The target was urease subunit beta from Haloquadratum walsbyi.

Target sequence: MSNITPGELIPADKPVEINADRETTSVTVENTGDRPSQVGSHFHFFETNPALSFDRKSAYGMRLDIPAGTAIRFEPGCEKDVDLVAIGGDRIVKGMGGLVNGELDADETREQAFERARNADYMEEQ

Starting binder sequence: GEYKVQEITEDVTLKEFEEMKEAVKKYKETEPLNFNGYRLVDIILIPKYKEENTVSFSQINIYEKL

A model of the two together, with the target as the first chain:
Amino acid sequence: MSNITPGELIPADKPVEINADRETTSVTVENTGDRPSQVGSHFHFFETNPALSFDRKSAYGMRLDIPAGTAIRFEPGCEKDVDLVAIGGDRIVKGMGGLVNGELDADETREQAFERARNADYMEEQ
Amino acid sequence: GEYKVQEITEDVTLKEFEEMKEAVKKYKETEPLNFNGYRLVDIILIPKYKEENTVSFSQINIYEKL
């Protein structure tokens, strides 16, 4: 075994303040609509308002990397870089957009979510 | 009215979970925000297990149609 933890095997002498094991990414989001759009920390970013334009496939299974219970507001015509982090726990999302309604990691679920998103104009290209 | 429910699961540190509970409490003290013709009227946190400094939970969001 090579290294187990960053910083030379320093066993848990302080709490993990960030989720270093989770996939993260950054996307540039443009609000192409004529109304403000607000996205909370507790929302599957893949399923955000279709008027928000970004690399939506890269946001599958992701949420905003911001404090819980807070939100980011996207004004019409604005463009912002946002940080995303992989949804944790059992990785289950159900409701609102209906694009997933199940386990994020099942291949059929992901493929169906992409198809639903294209059919509902969440994703324009590819 | 018509209601919609969203469930999303999460793992956070214990510190983050406490901050999240406080943020949810504050949200409930304010006027619900509008999301695409719906209002987010309730946020329910259901912890499933805790391990060391990690809390795993389900978050249930309840939206009401305007």

All structures and binding outcomes here were predicted by a computational model, not measured.

The first candidate made the binder changes Glu7Tyr+Leu33Phe and was predicted to be helpful. In the binder's first strand, Tyr7 kept the glutamate's backbone hydrogen bond with target Lys94 and added packing against target Ile92 and Lys94. In a loop, Phe33 only grazed target Gln38, where leucine had packed. The tyrosine ring covering nonpolar atoms was the likelier source of the gain, though neither change was tested alone. This candidate became the parent, the design on which further changes were made.

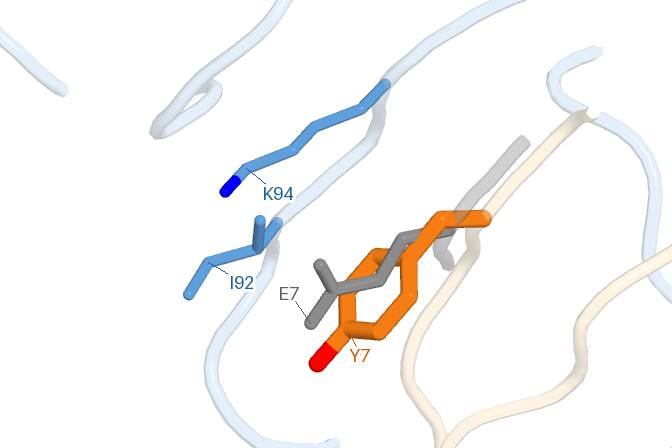
Binder Glu7Tyr, with the old side chain in gray, the new one in orange, and target Ile92 and Lys94 in blue. Here and below, any dashes link polar atoms that lie close in one sampled model; the discussion ignores those that don't recur across predictions.

With Thr9Asn+Glu10Asp, predicted binding was far stronger. In the first strand, Thr9 had hydrogen bonded to the backbone of target Gly88, Asp90, Arg91 and Ile92; Asn9 kept the Asp90 and Arg91 bonds and also engaged the Asp90 side chain. Asp10 preserved the glutamate's salt bridges to target Arg22 and Arg63 and its hydrogen bond to target His42. The amide and the shorter acid may have fitted this polar patch more closely. Both were carried into the new parent.

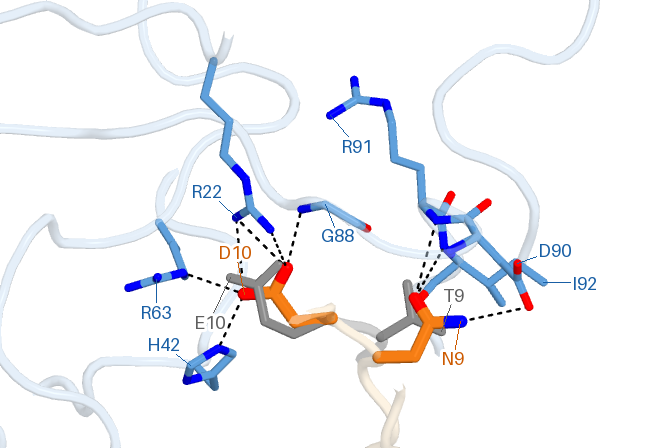
Binder Thr9Asn+Glu10Asp among target Arg22, His42, Arg63, Asp90 and Arg91.

Ile8Leu+Phe33Leu was predicted to be harmful. Leu8, in the first strand, met the same target residues as isoleucine: His42, Phe43, Ile87, Val93 and Met96. Leu33 kept target Gln38 and added Val39, while binder Met20 lost target Gly69. Such similar contacts explained little, although this largely hydrophobic pocket might prefer isoleucine's branching. The parent was kept.

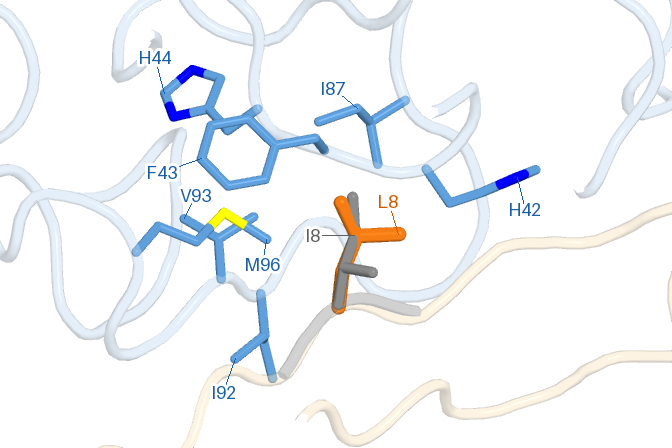
Binder Ile8Leu among target His42, Phe43, Ile87, Val93 and Met96.

Phe33Asp+Gln59Gly left predicted binding about the same and was not adopted. Binder position 33 exchanged packing on target Gln38 for a salt bridge with target Arg35, plausibly an even trade. Gln59, in the third strand, had only brushed target His42, so glycine had little contact to give up.

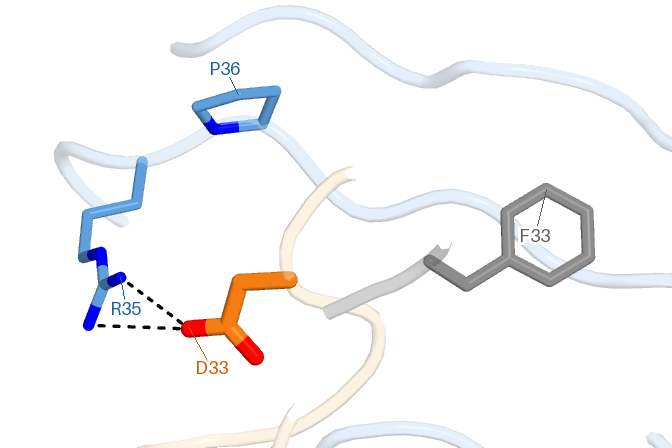
Binder Phe33Asp near target Arg35 and Pro36, with the old binder laid onto the new pose.

Gln6Met+Asn53Glu+Ser56Lys was predicted to be harmless, but offered no gain. Met6, in the first strand, added target Gly95 to the glutamine's contact with target Met96. Lys56, in the third strand, formed a new salt bridge with target Asp90, while binder loop position 53 stayed clear of the interface. The cost of stripping water from the charges may have offset their attraction. The parent stood.

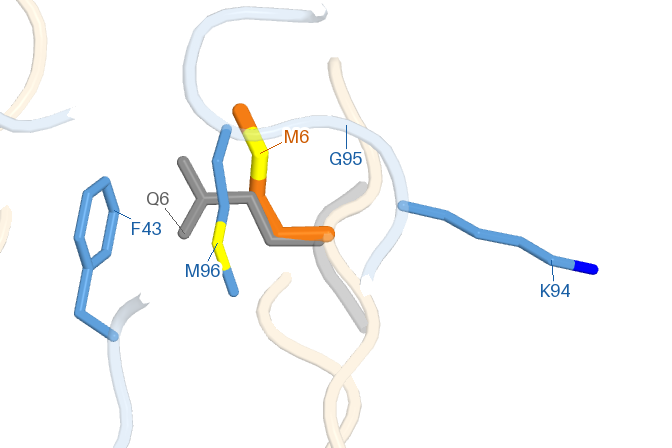
Binder Gln6Met beside target Phe43, Lys94, Gly95 and Met96.

Predicted binding was far weaker with Asn9Tyr+Asn36Glu, which was discarded. Tyr9 rested on target Ile92 but lacked the asparagine's hydrogen bonds to target Asp90 and Arg91, suggesting that a bulky ring could not replace a compact amide here. In a binder loop, Glu36 left target Asn49 for Pro50 and Tyr122, and may have shared the blame.

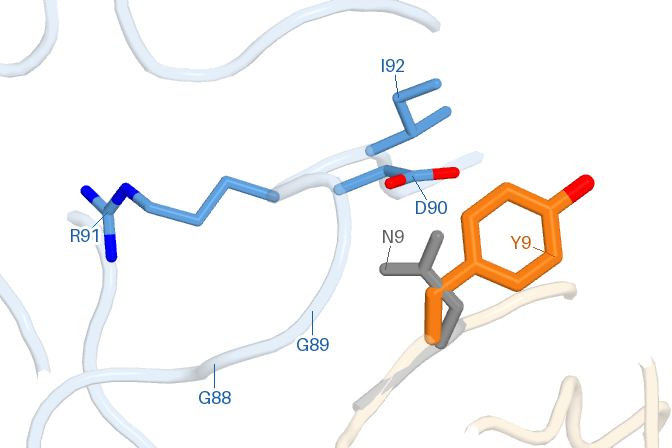
Binder Asn9Tyr beside the target loop from Gly88 to Ile92.

Asn9His+Asp10Gln was predicted to be very harmful and was also dropped. The binder could not be placed reliably on the target, so its new contacts were unknown. Neutral glutamine could not have reproduced the Asp10 salt bridges to target Arg22 and Arg63, a plausible cause, but histidine may also have disturbed the bonding to target Asp90.

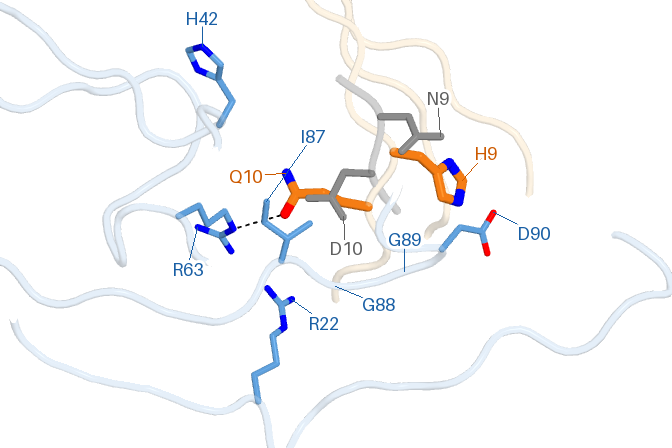
Binder Asn9His+Asp10Gln with target Arg22, His42, Arg63 and Asp90.

Ile8Leu+Phe35Val weakened predicted binding, so the parent remained. This time Leu8 held only target His42, losing Phe43, Ile87, Val93 and Met96. Val35, in a binder loop, kept the phenylalanine's contact with target Phe43 and added Met96. Another setback involving leucine hinted that shape mattered at position 8, beyond hydrophobicity alone.

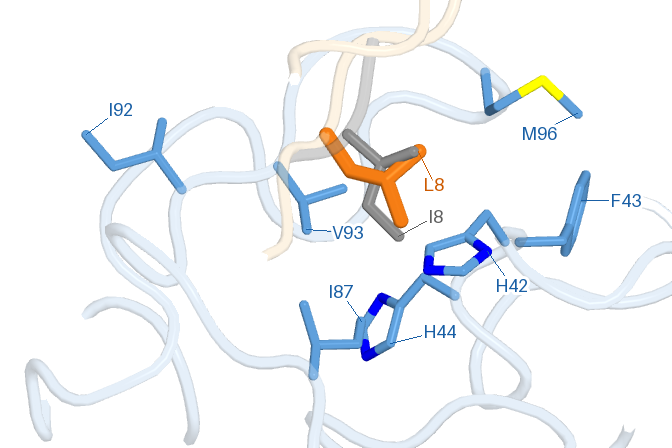
Binder Ile8Leu with target His42, Phe43, Ile87, Val93 and Met96.

For Tyr7Trp+Met20Tyr+Thr54Trp, predicted binding was much weaker. Trp7 kept the backbone bond to target Lys94 but no longer packed against it. In the binder's helix, Met20 had touched target His42, Ala68 and Gly69, and the more rigid Tyr20 lost His42. Trp54, in the third strand, reached target Val16, but binder Asn9 lost its hydrogen bonds to target Asp90. The larger rings may together have unsettled the fit, and none was kept.

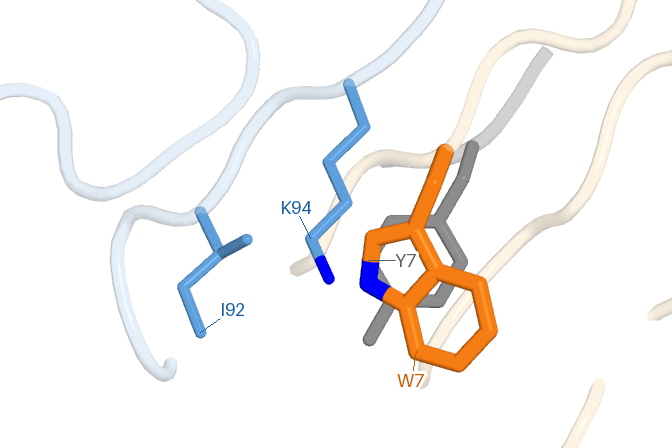
Binder Tyr7Trp beside target Ile92 and Lys94.

Val12Tyr+Met20Asn+Phe33Tyr was predicted to be strongly harmful. Tyr12, in the first strand, newly hydrogen bonded to target His42, while Asn20 lost that residue and bonded to the backbone of target Gly69. Tyr33 added bonds to the target backbone at Gly69 and Thr70. These gains apparently could not repay the loss of methionine packing and of a bond from binder Asn9 to target Asp90. The candidate was set aside.

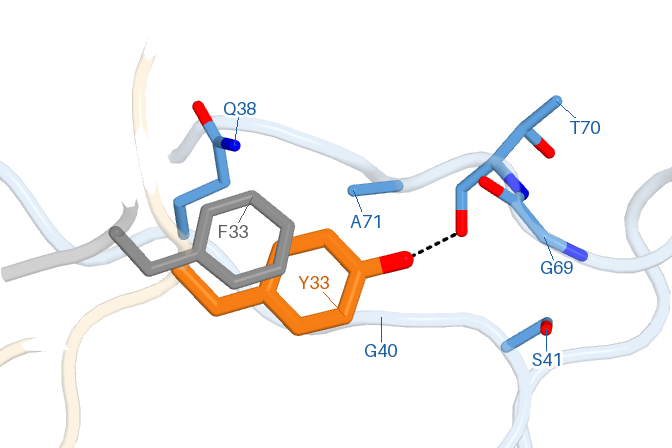
Binder Phe33Tyr among target Gln38, Gly40, Gly69, Thr70 and Ala71.

Ile8Val+Glu51Thr+Gln59Ile gave weaker predicted binding and was not retained. The smaller Val8 reached only target Ile87, probably leaving the pocket underfilled. Ile59 packed against target His42, and Thr51, in the second strand, skimmed target Val16. Elsewhere, binder Met20 lost target His42 and Gly69, and binder Asn9 lost a bond to target Asp90, so the cause could not be confined to the pocket.

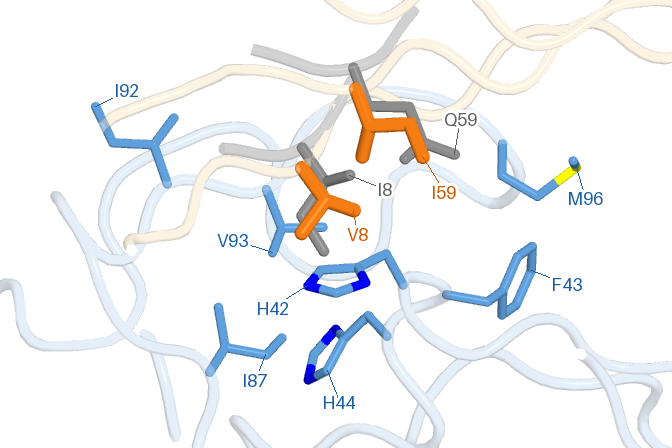
Binder Ile8Val+Gln59Ile with target His42, Phe43, Ile87, Val93 and Met96.

A large drop in predicted binding followed Thr13Pro+Asp42Arg+Glu51Thr. None of these binder strand positions held a steady contact before or after, so the effect was presumably indirect. Proline restricts the backbone and arginine reversed a charge; either might have altered how the strands were presented. Binder Ile8 lost target Phe43, and binder Asn9 lost its bonds to target Asp90. The parent was unchanged.

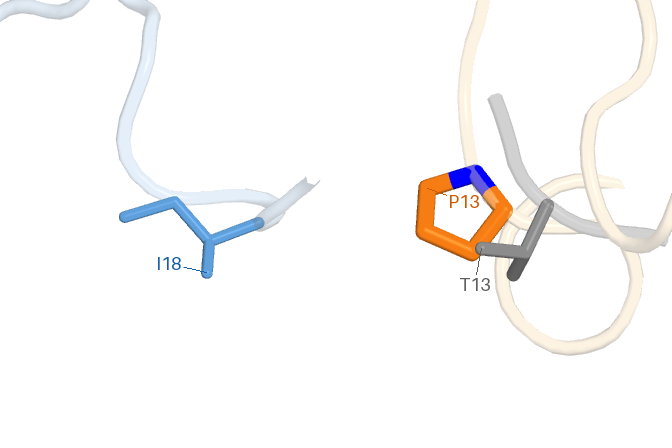
Binder Thr13Pro near target Ile18.

Asp11Glu+Met20Leu was predicted to be harmful and was rejected. Position 11, in the binder's first strand, bonded to target Arg22 through its backbone, and the longer acid preserved this. Leu20 kept only target Ala68, the binder shifted on the target, and its Asn9 lost a bond to target Asp90. Branched leucine may have lacked methionine's flexible reach toward target His42 and Gly69.

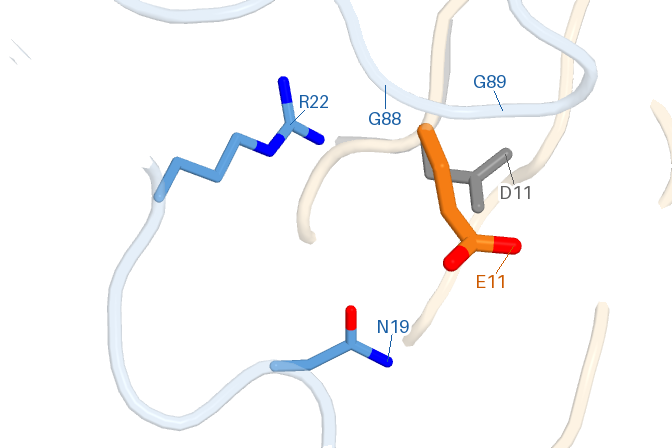
Binder Asp11Glu beside target Asn19, Arg22, Gly88 and Gly89.

Predicted binding was essentially unchanged by Ile8Val+Thr13Pro+Phe33Ile. Val8 kept just target His42 and Ile87, but Pro13 now lay against target Val16 and Ile18, and Ile33 touched target Ser37 as well as Gln38. Packing gained at the edges may have balanced a less completely filled pocket. Proline was therefore tolerable at position 13 in this setting, though the parent was retained.

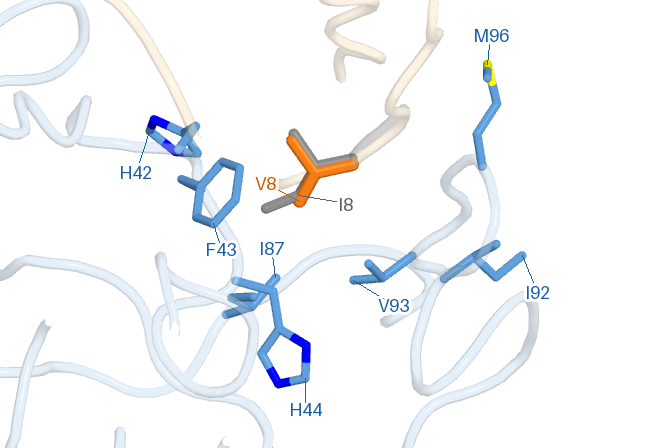
Binder Ile8Val among target His42, Phe43, Ile87, Val93 and Met96.

Ile8Glu+Thr54Val made predicted binding far weaker. Glu8 stayed in the pocket and hydrogen bonded to the backbone of target Phe43 and His44, but burying a charge among hydrophobic side chains probably cost more than those bonds returned. Val54 gained target Ile18, while binder Met20 lost target His42 and Gly69. Neither change went forward.

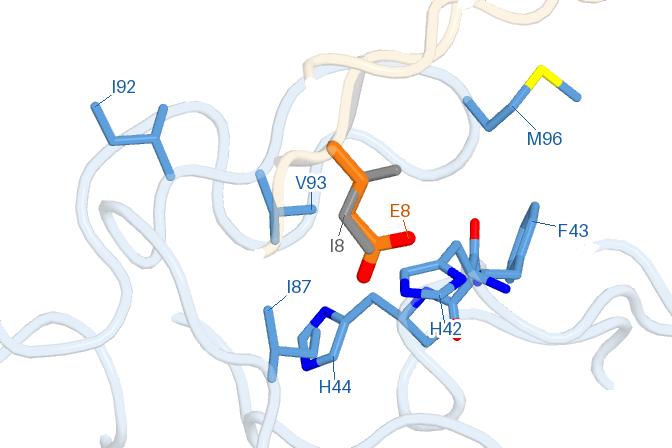
Binder Ile8Glu among target His42, Phe43, His44, Ile87 and Val93.

Ala23Asn+Tyr27Leu+Thr54Ile was predicted to be slightly helpful. In the helix, Ala23 had touched only target Gly69; Asn23 added target Thr70 and a hydrogen bond to the backbone of target Ala68. Nearby Leu27, like the tyrosine, made only glancing contact. Ile54 supplied nonpolar packing against target Ile18, where threonine had made none. Either new interaction could have contributed, and this candidate became the parent.

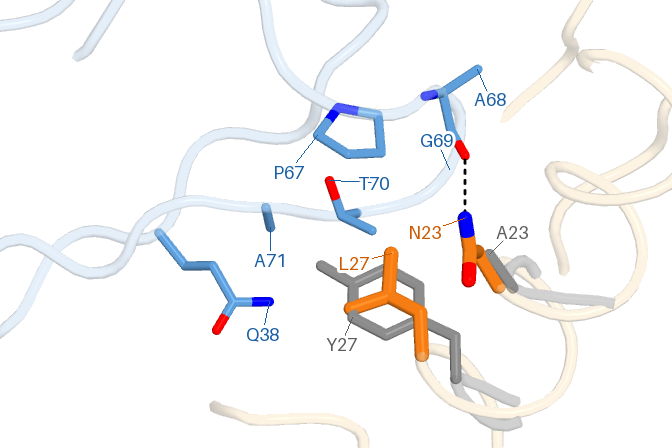
Binder Ala23Asn+Tyr27Leu beside target Gln38, Ala68, Gly69, Thr70 and Ala71.

Asn23Ala+Phe33Leu was predicted to be harmless, with no advantage over the parent, which stayed. Ala23 gave up the bond to target Ala68 and the contact with target Thr70, while Leu33 packed on target Gln38 as phenylalanine had. Unless the changes offset each other, neither the amide nor the ring contributed much.

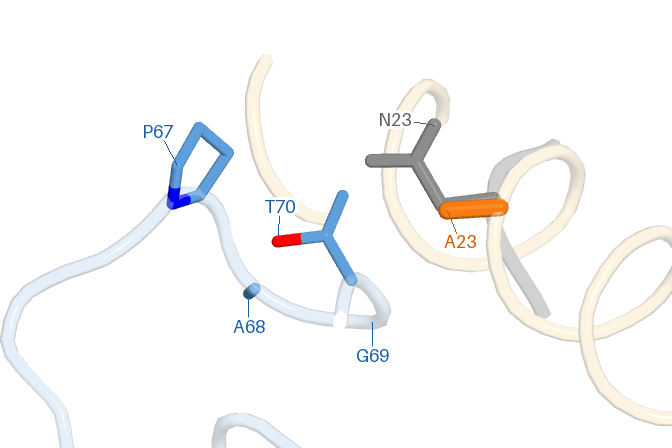
Binder Asn23Ala beside target Pro67, Ala68, Gly69 and Thr70.

With Glu16Leu+Met20Gln+Glu52Trp, predicted binding fell sharply. Helix position 16 made no lasting contact in either form, and loop residue Trp52 exchanged a faint touch on target Pro15 for packing on target Ala12. Gln20 retained only target Ala68, suggesting that a polar chain of similar length was a poor substitute for methionine. The changes were discarded.

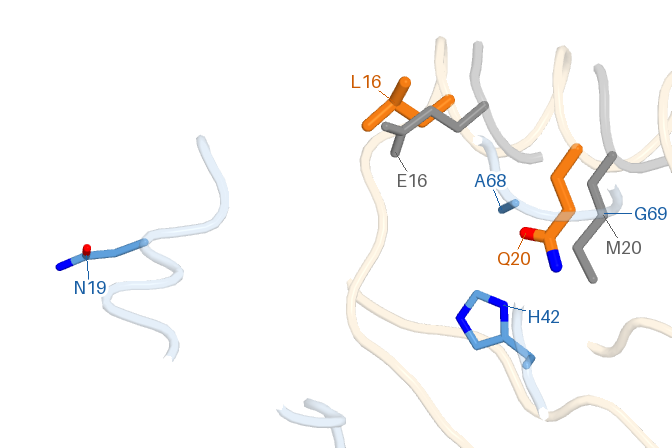
Binder Glu16Leu+Met20Gln with target Asn19, His42, Ala68 and Gly69.

Gln6Met+Tyr7Phe+Asn23Ala was predicted to be very harmful and was not kept. Met6 traded target Gly95 for Phe43, Phe7 preserved the tyrosine's contacts, and Ala23 again lost the bond to target Ala68. Meanwhile, binder Ile8 lost target Phe43, Val93 and Met96. That loosened pocket offered a possible explanation, but the contacts did not reveal which change caused it.

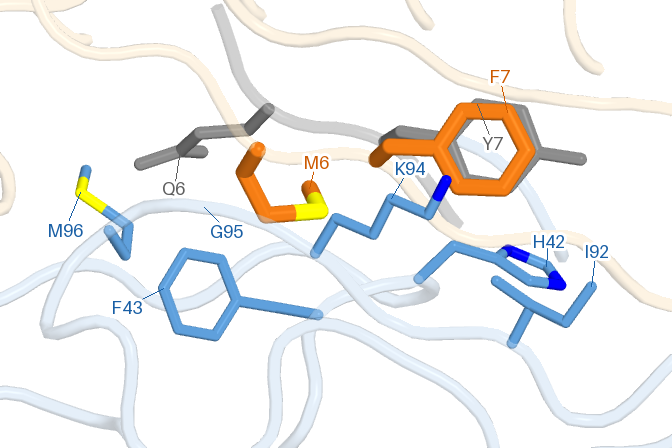
Binder Gln6Met+Tyr7Phe among target Phe43, Ile92, Lys94, Gly95 and Met96.

The best design overall combined Glu7Tyr+Thr9Asn+Glu10Asp+Ala23Asn+Tyr27Leu+Leu33Phe+Thr54Ile. Its predicted binding was far stronger than that of the starting binder, and its interface was modelled with moderate confidence.

Final binder sequence: GEYKVQYINDDVTLKEFEEMKENVKKLKETEPFNFNGYRLVDIILIPKYKEENIVSFSQINIYEKL

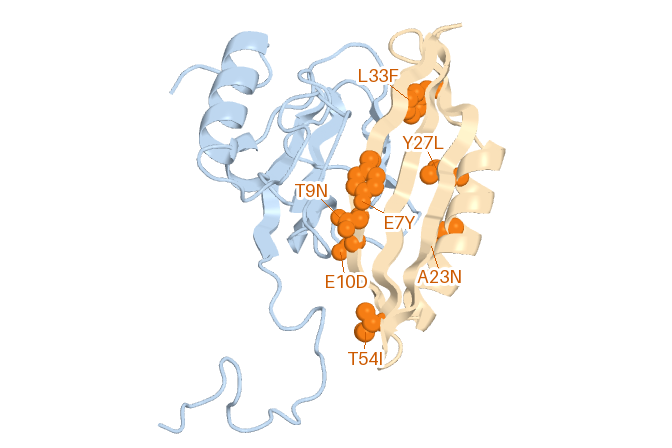
The whole final complex, with the target in pale blue, the binder in pale orange, and side chains that differ from the start as orange spheres.

For this target, the predictions favored an interface carried by binder positions 7 to 10. Tyr7 paired its backbone with target Lys94 and covered target Ile92, while Ile8 filled the pocket of target His42, Phe43, Ile87, Val93 and Met96. The largest predicted gain came jointly from a small amide at position 9, bonding to target Asp90, and a short acid at position 10, facing target Arg22 and Arg63. On the helix, the predictions favored flexible, nonpolar Met20 across target His42, Ala68 and Gly69; every candidate replacing it fared worse, though always with other changes present. Binder Asn23 and Ile54 offered small refinements at most, and position 33 accepted varied side chains.

The predictions argued against a charge or leucine at binder position 8, rings at position 9, and removal of the acid at position 10. They also discouraged adding peripheral contacts at the expense of the central ones, since every candidate that lost the bond between binder Asn9 and the target's Asp90 side chain had weaker predicted binding.